Target, the glycine cleavage system H protein of a Nitrospirota bacterium: MHPDDRKYHKEHTWAKISGNRALVGITDHAQGSLGDIVFIELPEVDSSVEVGVEVTEIESTKTTASVISPLSGTIIRINELLDDSPEIINEAPYDNGWIFELELLDAGEAEDMMDSSDYSRFVEEEED

Starting design, an 82-residue minibinder: SISSSSRRLRREKRKRRKMAKLIKKFRKRMNAYRKIAERIAEALESGEESPEEIIEEVIFFIERMARFLAKFRRKLLRILAQ

Modelled complex:
């Protein structure tokens, strides 16, 4: 299930927004589709990113996937645990599986993101 | 001069730090590729997948590795140019 306390992007990333900051990861749908995650290249702190642009890549046993930033901003924190334990993303995509944190450039961009209900509907339609 | 030598040493130290990070990422990516190769070998041994499916997986795996190596080469060249 997709938590109600955050917003969702069509490229299957989530953003948990608090003030002018956002914690970012991939959805449970995305990690399930990828299978066993074996590697993630973590981004650099202080990097600028734009909404809709690839921040990094995830490697699973089945495929490679892009992590697309749902919001524009500056990366202020990364989850260094994923360097040695990328499988945390499979185990807890909404908790310990967060990937990076942004200082937002434009918090208003969140208005274009989906809530949990809209995302669930989006995923169902995509599968059809 | 001493000042000139100090600047050269600082540039070399920065390059070494960038290299160390890159090599660490390279080693981790190679370990991930080893795990993928093991999965393919298991699929072949189990007989659950057709020969065509296995070949397609190997080809796709080769393509993934090639993309990574090309990106990695570019990152090394950027460090060399600094």
């Amino acid at each position: 299930m997709h938590p109600d306390d955050r917003k969702y992007h069509k490229e299957h990333t989530w953003a948990k927004i608090s003030g002018n900051r956002a914690l970012v990861g991939i959805t449970d749908h995305a990690q399930g589709s990828l299978g066993d995650i074996v590697f993630i290249e973590l981004p650099e702190v202080d990097s600028s990113v734009e909404v809709g642009v690839e921040v990094t890549e995830i490697e699973s046993t089945k495929t490679t996937a892009s992590v697309i930033s749902p919001l524009s901003g500056t990366i202020i924190r990364i989850n260094e645990l994923l360097d040695d334990s990328p499988e945390i993303i499979n185990e807890a995509p909404y908790d310990n599986g967060w990937i990076f944190e942004l200082e937002l450039l434009d918090a208003g961009e969140a208005e274009d993101m989906m809530d949990s209900s809209d995302y669930s509907r989006f995923v169902e339609e995509e599968e059809d | 001069s001493i000042s000139s030598s100090s600047r050269r040493l600082r540039r070399e130290k920065r390059k070494r730090r960038k290299m160390a990070k890159l090599i660490k990422k390279f080693r981790k990516r190679m370990n991930a590729y080893r795990k993928i190769a093991e999965r393919i070998a298991e699929a072949l041994e189990s007989g659950e997948e057709s020969p065509e499916e296995i070949i397609e997986e190997v080809i796709f795996f080769i393509e993934r590795m090639a993309r990574f190596l090309a990106k990695f080469r570019r990152k090394l060249l950027r460090i060399l140019a600094q």

The site includes the target's strand residues V38, F39, E57, E59, S60 and T64, loop residues E41, E44, E54 and T61 to T63, and helix residues D83 and D84. All structures and changes in binding described here are computed, not measured. Each variant is built on the template, the best design up to that point, and mutations always refer to the binder.

R64E reverses a charge on helix 2. The starting design has no reliable docking position, so the arginine's contacts are unknown. Per the model, R64E probably impairs recognition of the target. The variant cannot be placed reliably either, though an acidic site would plausibly repel a glutamate. The template stays as it is.

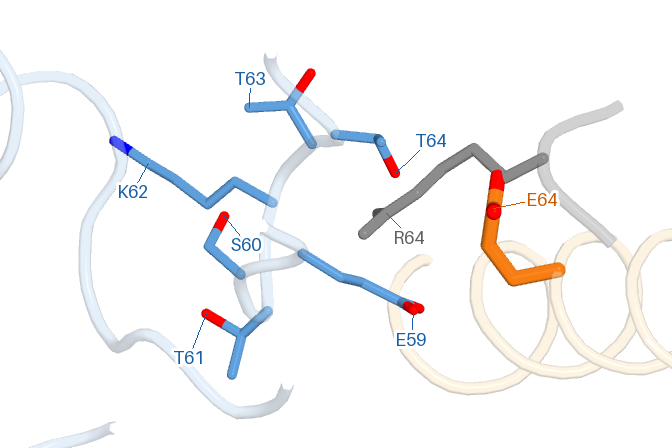
R64E near target residues E59 to T64, with the old side chain in gray, the new one in orange and the target's residues in blue. Each close-up shows one of several predicted models, with close polar atoms joined by dashes; the text follows the consensus of the predictions, so the two can differ.

R78E makes the same swap near the end of helix 2, again with no known contacts. Against the template, the variant roughly ties on predicted affinity. Its placement remains uncertain, leaving no contacts to interpret, and the mutation is not kept.

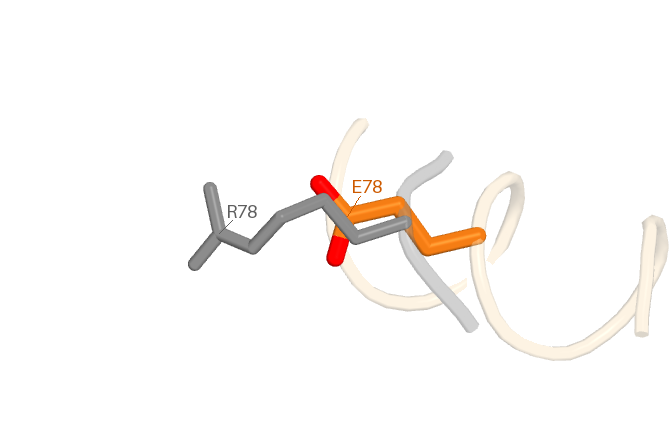
R78E, with no target residue close enough to be drawn.

F60N replaces an aromatic residue on helix 2, its contacts also unknown, with a small polar one. Due to F60N, the predicted interaction is greatly reinforced. The binder now settles into a defined position, with N60 just grazing target K62. So light a contact hardly explains the gain, but the phenyl ring may have fitted poorly against this polar loop. The variant becomes the template.

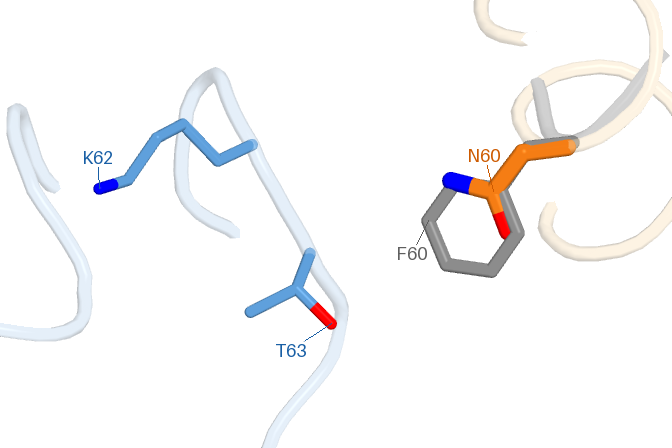
F60N beside target K62 and T63.

K24R+R64W+K75P changes both helices. Binder K24 has no stable partner, and K75 forms a salt bridge with target E41. Binder R64 pairs with target E59, rests against T63, and hydrogen bonds to T64 and the backbone of S60, K62 and T63. The variant's predicted affinity, set against the template, comes out far behind. It no longer docks reliably and is dropped. Tryptophan cannot reproduce the arginine's polar network, and proline tends to break helices, so either could be responsible.

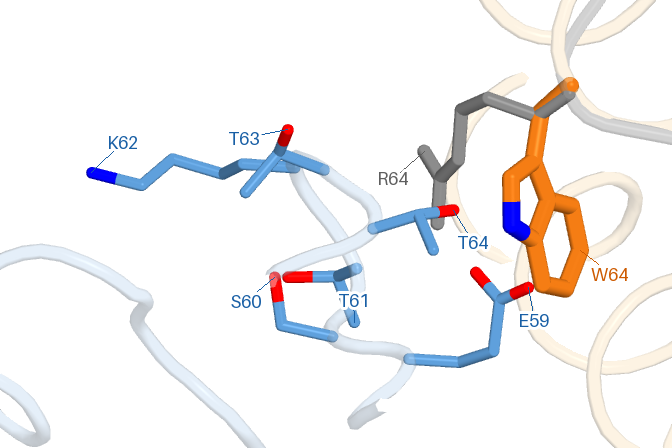
R64W laid onto the earlier design's pose, with target residues E59 to T64.

K28R+K71I+K75F replaces three lysines. Binder K28 lies against target F39, forms salt bridges with D83 and D84, and hydrogen bonds to the D83 backbone. Binder K71 and K75 pair with target E57 and E41, respectively. In this model, the mutations appear to leave the binder much worse at binding the target. No dependable placement remains, and the template stands. Putting hydrophobic side chains opposite glutamates is a likely cost, although the effect of K28R cannot be separated out.

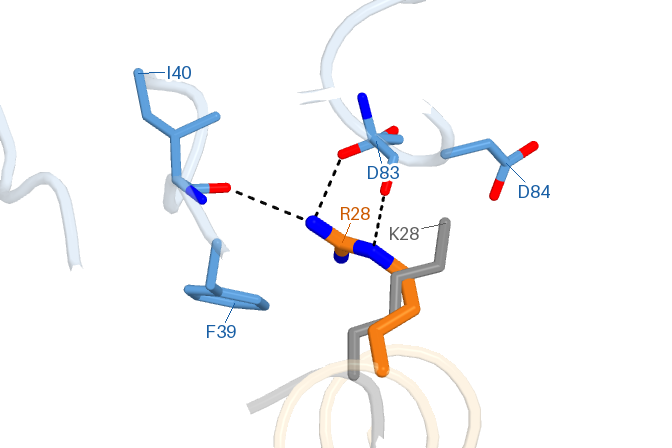
K28R with target F39, I40, D83 and D84.

R39L+K75R alters an arginine that leans on target T61 and the lysine paired with target E41. Modeling suggests that, with these mutations, the binder gains affinity for the target. L39 and R75 keep the same partners, while binder K35 loses its contact with target V38. The contacts do not explain the gain, though leucine may suit the threonine's methyl group and arginine can grip a carboxylate well. Both mutations enter the template.

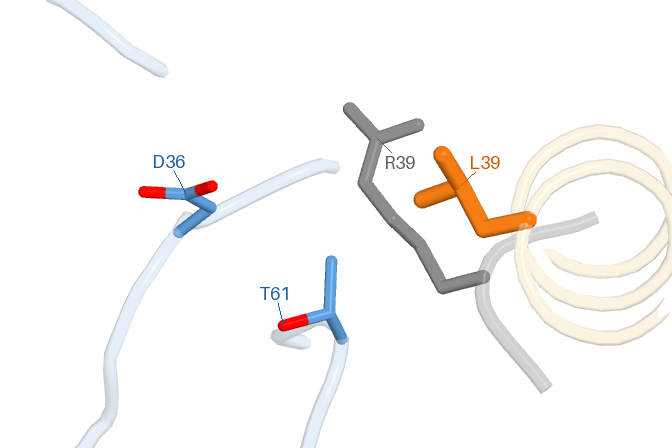
R39L with target D36 and T61.

R29K+K71R exchanges one basic residue for the other at two positions. Binder R29 lies against target F39 and E59 and forms salt bridges with E41, E57 and E59, while binder K71 pairs with target E54 and E57. Per the model, the exchange probably impairs recognition of the target severely. K29 keeps the packing but bridges only to target E59, R71 bridges only to target E57, and binder Y33 loses its hold on target E59. Net charge is unchanged, which suggests that side-chain shape matters in this network. Neither mutation is kept.

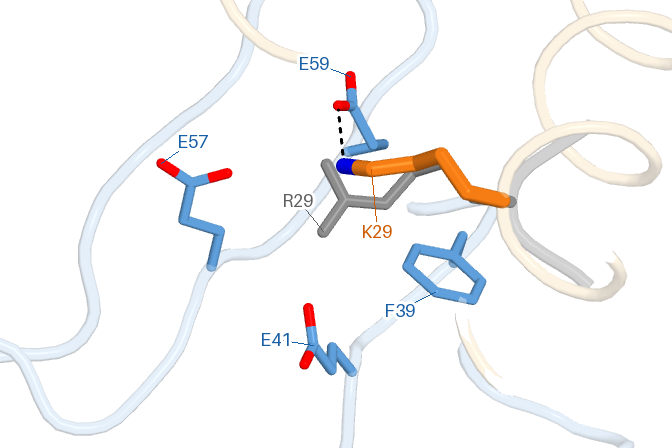
R29K with target F39, E41, E57 and E59.

K25S+K35Y removes two lysines from helix 1. K25 rests on target E41 and forms salt bridges with E41 and E44, whereas K35 has no lasting contact. Against the template, the variant wins on predicted affinity. Y35 sits against target V38, and S25 only brushes target F39 and E41. Elsewhere, binder K24 gains a salt bridge to target D83 and binder A32 loses touch with target F39. The new aromatic packing may outweigh the lost salt bridges, but neither mutation is tested alone. Both are carried forward.

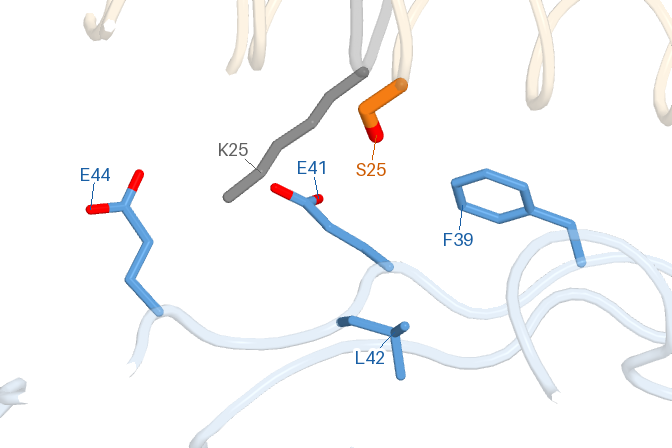
K25S with target F39, E41, L42 and E44.

E57Q neutralizes the binder's own E57, a helix 2 residue with no regular target contact. With E57Q, the predicted interaction is essentially undisturbed. The glutamine finds no partner either, so this charge probably matters little to the interface. The template is unchanged.

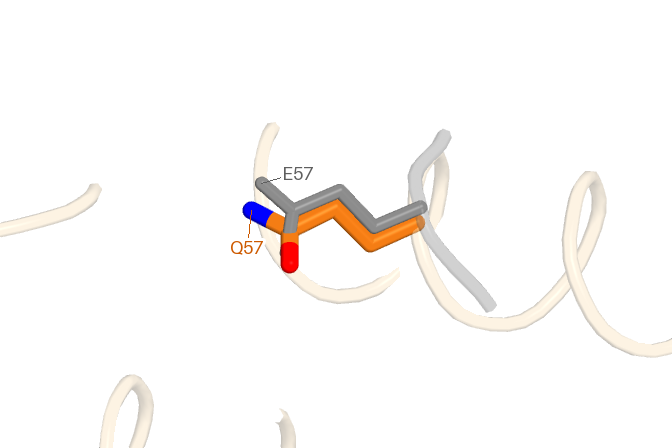
Binder mutation E57Q, with no target residue near enough to show.

Y35H+R64V changes the tyrosine on target V38 and the arginine that engages target E59, S60, T63 and T64. The variant's computed affinity, set against the template, comes out far behind. It has no trustworthy docking position and is discarded. Valine lacks arginine's reach, charge and hydrogen-bond donors. Together with the glutamate and tryptophan variants, this points to a need for R64, although Y35H may add to the loss.

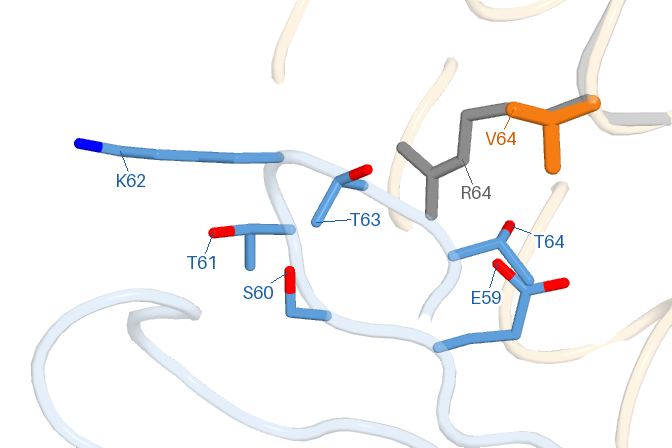
R64V laid onto the earlier design's pose, with target residues E59 to T64.

S5G+F61L+F68A shrinks three side chains, none in steady contact with the target. In this model, the mutations appear to leave the binder better at binding the target. The new residues also stay off the interface, but binder K71 gains a salt bridge to target E41, and binder R29 stops packing against target E59. The effect is presumably indirect, perhaps a shift in how the helices sit, and no single mutation can be credited. All three join the template.

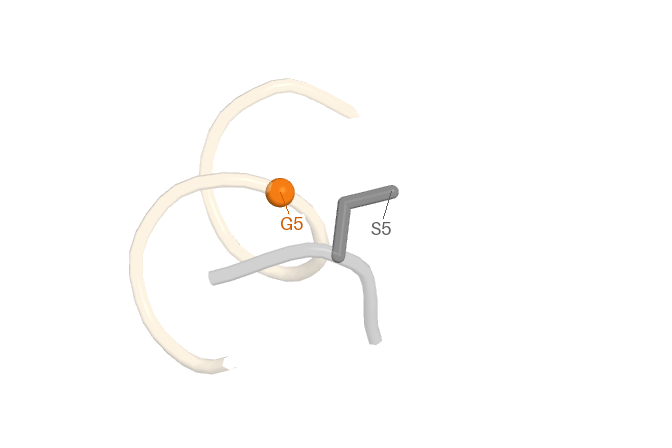
S5G, with no target residue close enough to be drawn.

K21S+A32G+Y33N falls on helix 1. K21 pairs with target E44, A32 touches target V38, and Y33 both lies against and hydrogen bonds to target E59. Modeling suggests that, with these mutations, the binder loses much of its affinity for the target. It can no longer be placed with confidence, and the template stands. The shorter side chains probably fail to reach their partners, and glycine may also loosen the helix.

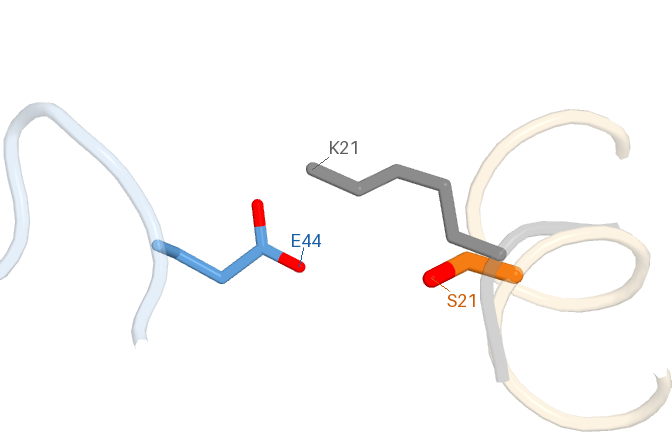
K21S laid onto the earlier design's pose, with target E44.

N31E+I62A changes one residue on each helix, neither with a stable target partner. Per the model, the pair probably leaves recognition of the target intact. E31 and A62 make no lasting contacts either, suggesting that an added negative charge is tolerated when it stays off the site. The mutations are not kept.

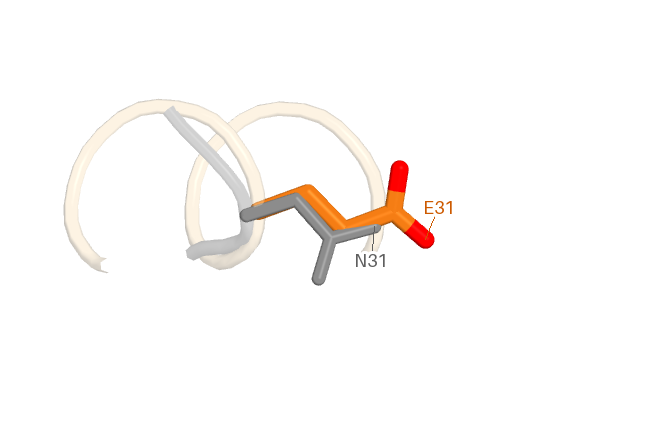
N31E, with no target residue near enough to show.

A43K+A70K puts lysines in place of two alanines that do not engage the target. Against the template, the variant about ties on predicted affinity. Neither lysine finds a partner, and binder K71 loses its salt bridge to target E41. That bridge therefore seems dispensable, and extra positive charge alone appears to bring little. The template is retained.

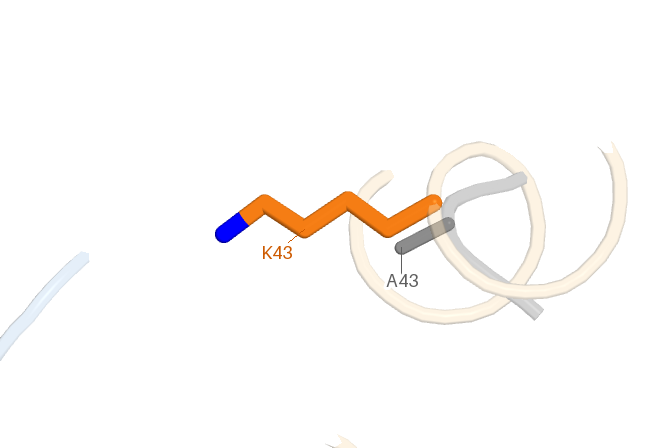
A43K, with no target residue close enough to be drawn.

R29Q+A32Y changes the arginine that lies on target F39 and bridges to E41, E57 and E59, along with the alanine against target V38. Due to these mutations, the predicted interaction is badly undermined. Q29 still touches target F39 and hydrogen bonds to E59 but forms no salt bridges, while Y32 contacts target V38 and F39. Binder K24 loses its bridge to target D83, binder K28 its packing there, and binder Y35 its contact with target V38. Lost charge pairing and crowding by the tyrosine are both plausible causes. The variant is dropped.

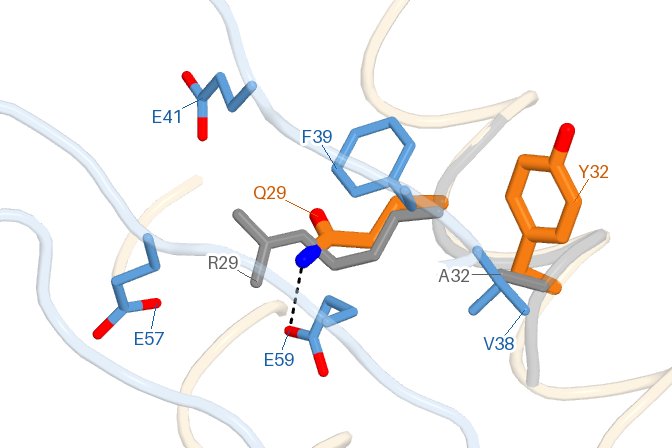
R29Q+A32Y with target V38, F39, E41, E57 and E59.

I23L+S46A+L80R involves three positions without consistent target contact. The variant's predicted affinity, set against the template, comes out about even. The replacements form no steady contacts, which probably accounts for the tie, and they are not carried forward.

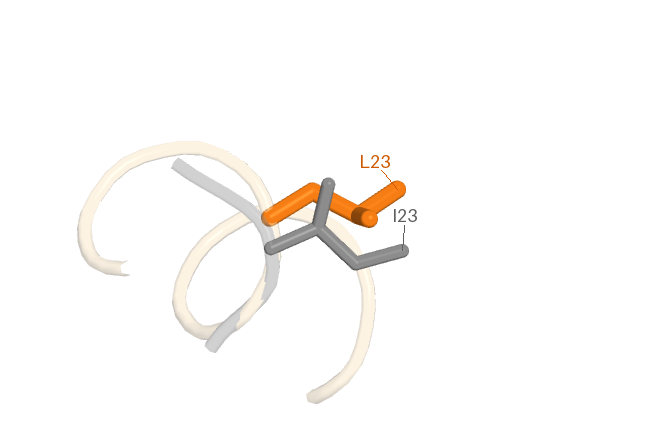
I23L, with no target residue near enough to show.

K28E+R29E reverses two adjacent charges. K28 engages target F39, D83 and D84, and R29 engages target F39, E41, E57 and E59. In this model, the reversal appears to leave the binder far worse at binding the target. No reliable docking position survives, most likely because the new glutamates repel the carboxylates that the old residues paired with. The template stays.

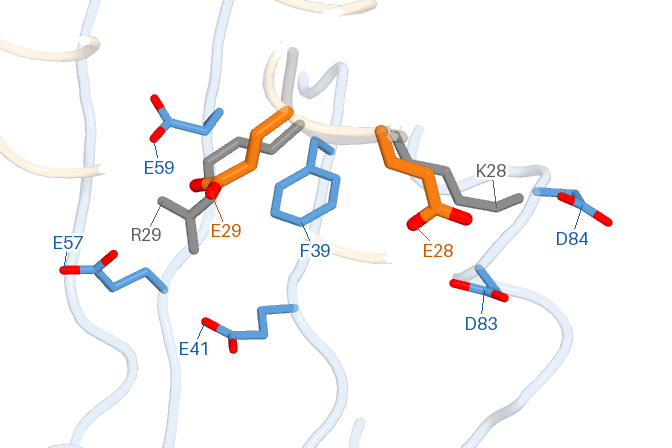
K28E+R29E laid onto the earlier design's pose, with target F39, E41, E57, E59, D83 and D84.

The best design overall carries S5G+K25S+K35Y+R39L+F60N+F61L+F68A+K75R: SISSGSRRLRREKRKRRKMAKLIKSFRKRMNAYRYIAELIAEALESGEESPEEIIEEVINLIERMARALAKFRRRLLRILAQ

It is predicted to bind far better than the starting design, with a confidently modeled interface.

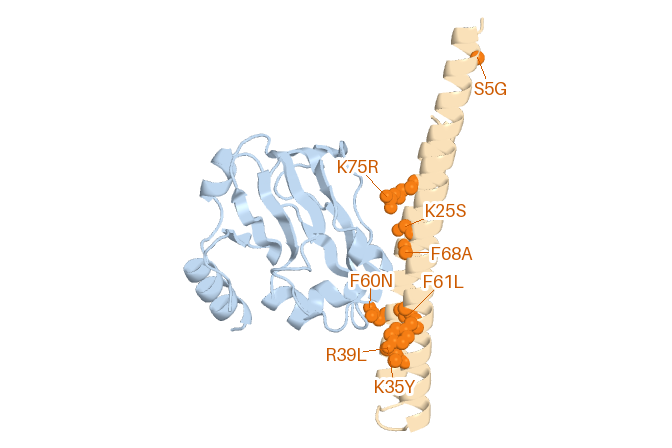
The final complex, with the target in pale blue, the binder in pale orange and the side chains that differ from the start as orange spheres.

The predictions favor a binder that meets this target's carboxylates with well-placed basic side chains. On helix 1, K21 pairs with target E44, K24 with target D83, K28 with target D84, and R29 with target E41, E57 and E59. On helix 2, R64 holds target E59 and the stretch from S60 to T64, while R67, K71 and R75 between them cover target E41, E54 and E57. Arginine appears preferred at 29 and 64, since every variant replacing either scores worse, though most carry other mutations too.

Around these charges, the predictions favor close packing: a small A32 and an aromatic Y35 on target V38, the stems of K28 and R29 on target F39, and aliphatic I36 and L39 on target T61. Binder Y33 adds a hydrogen bond to target E59. Position 60 does far better as a small polar asparagine, which in the final design hydrogen bonds to the backbone of target K62, than as phenylalanine. The changes to avoid are acidic or neutral replacements at 28, 29 and 64, hydrophobic ones at 71 and 75, and probably bulk at 32 or helix-breaking residues within the interface. Even lysine and arginine should not be assumed interchangeable.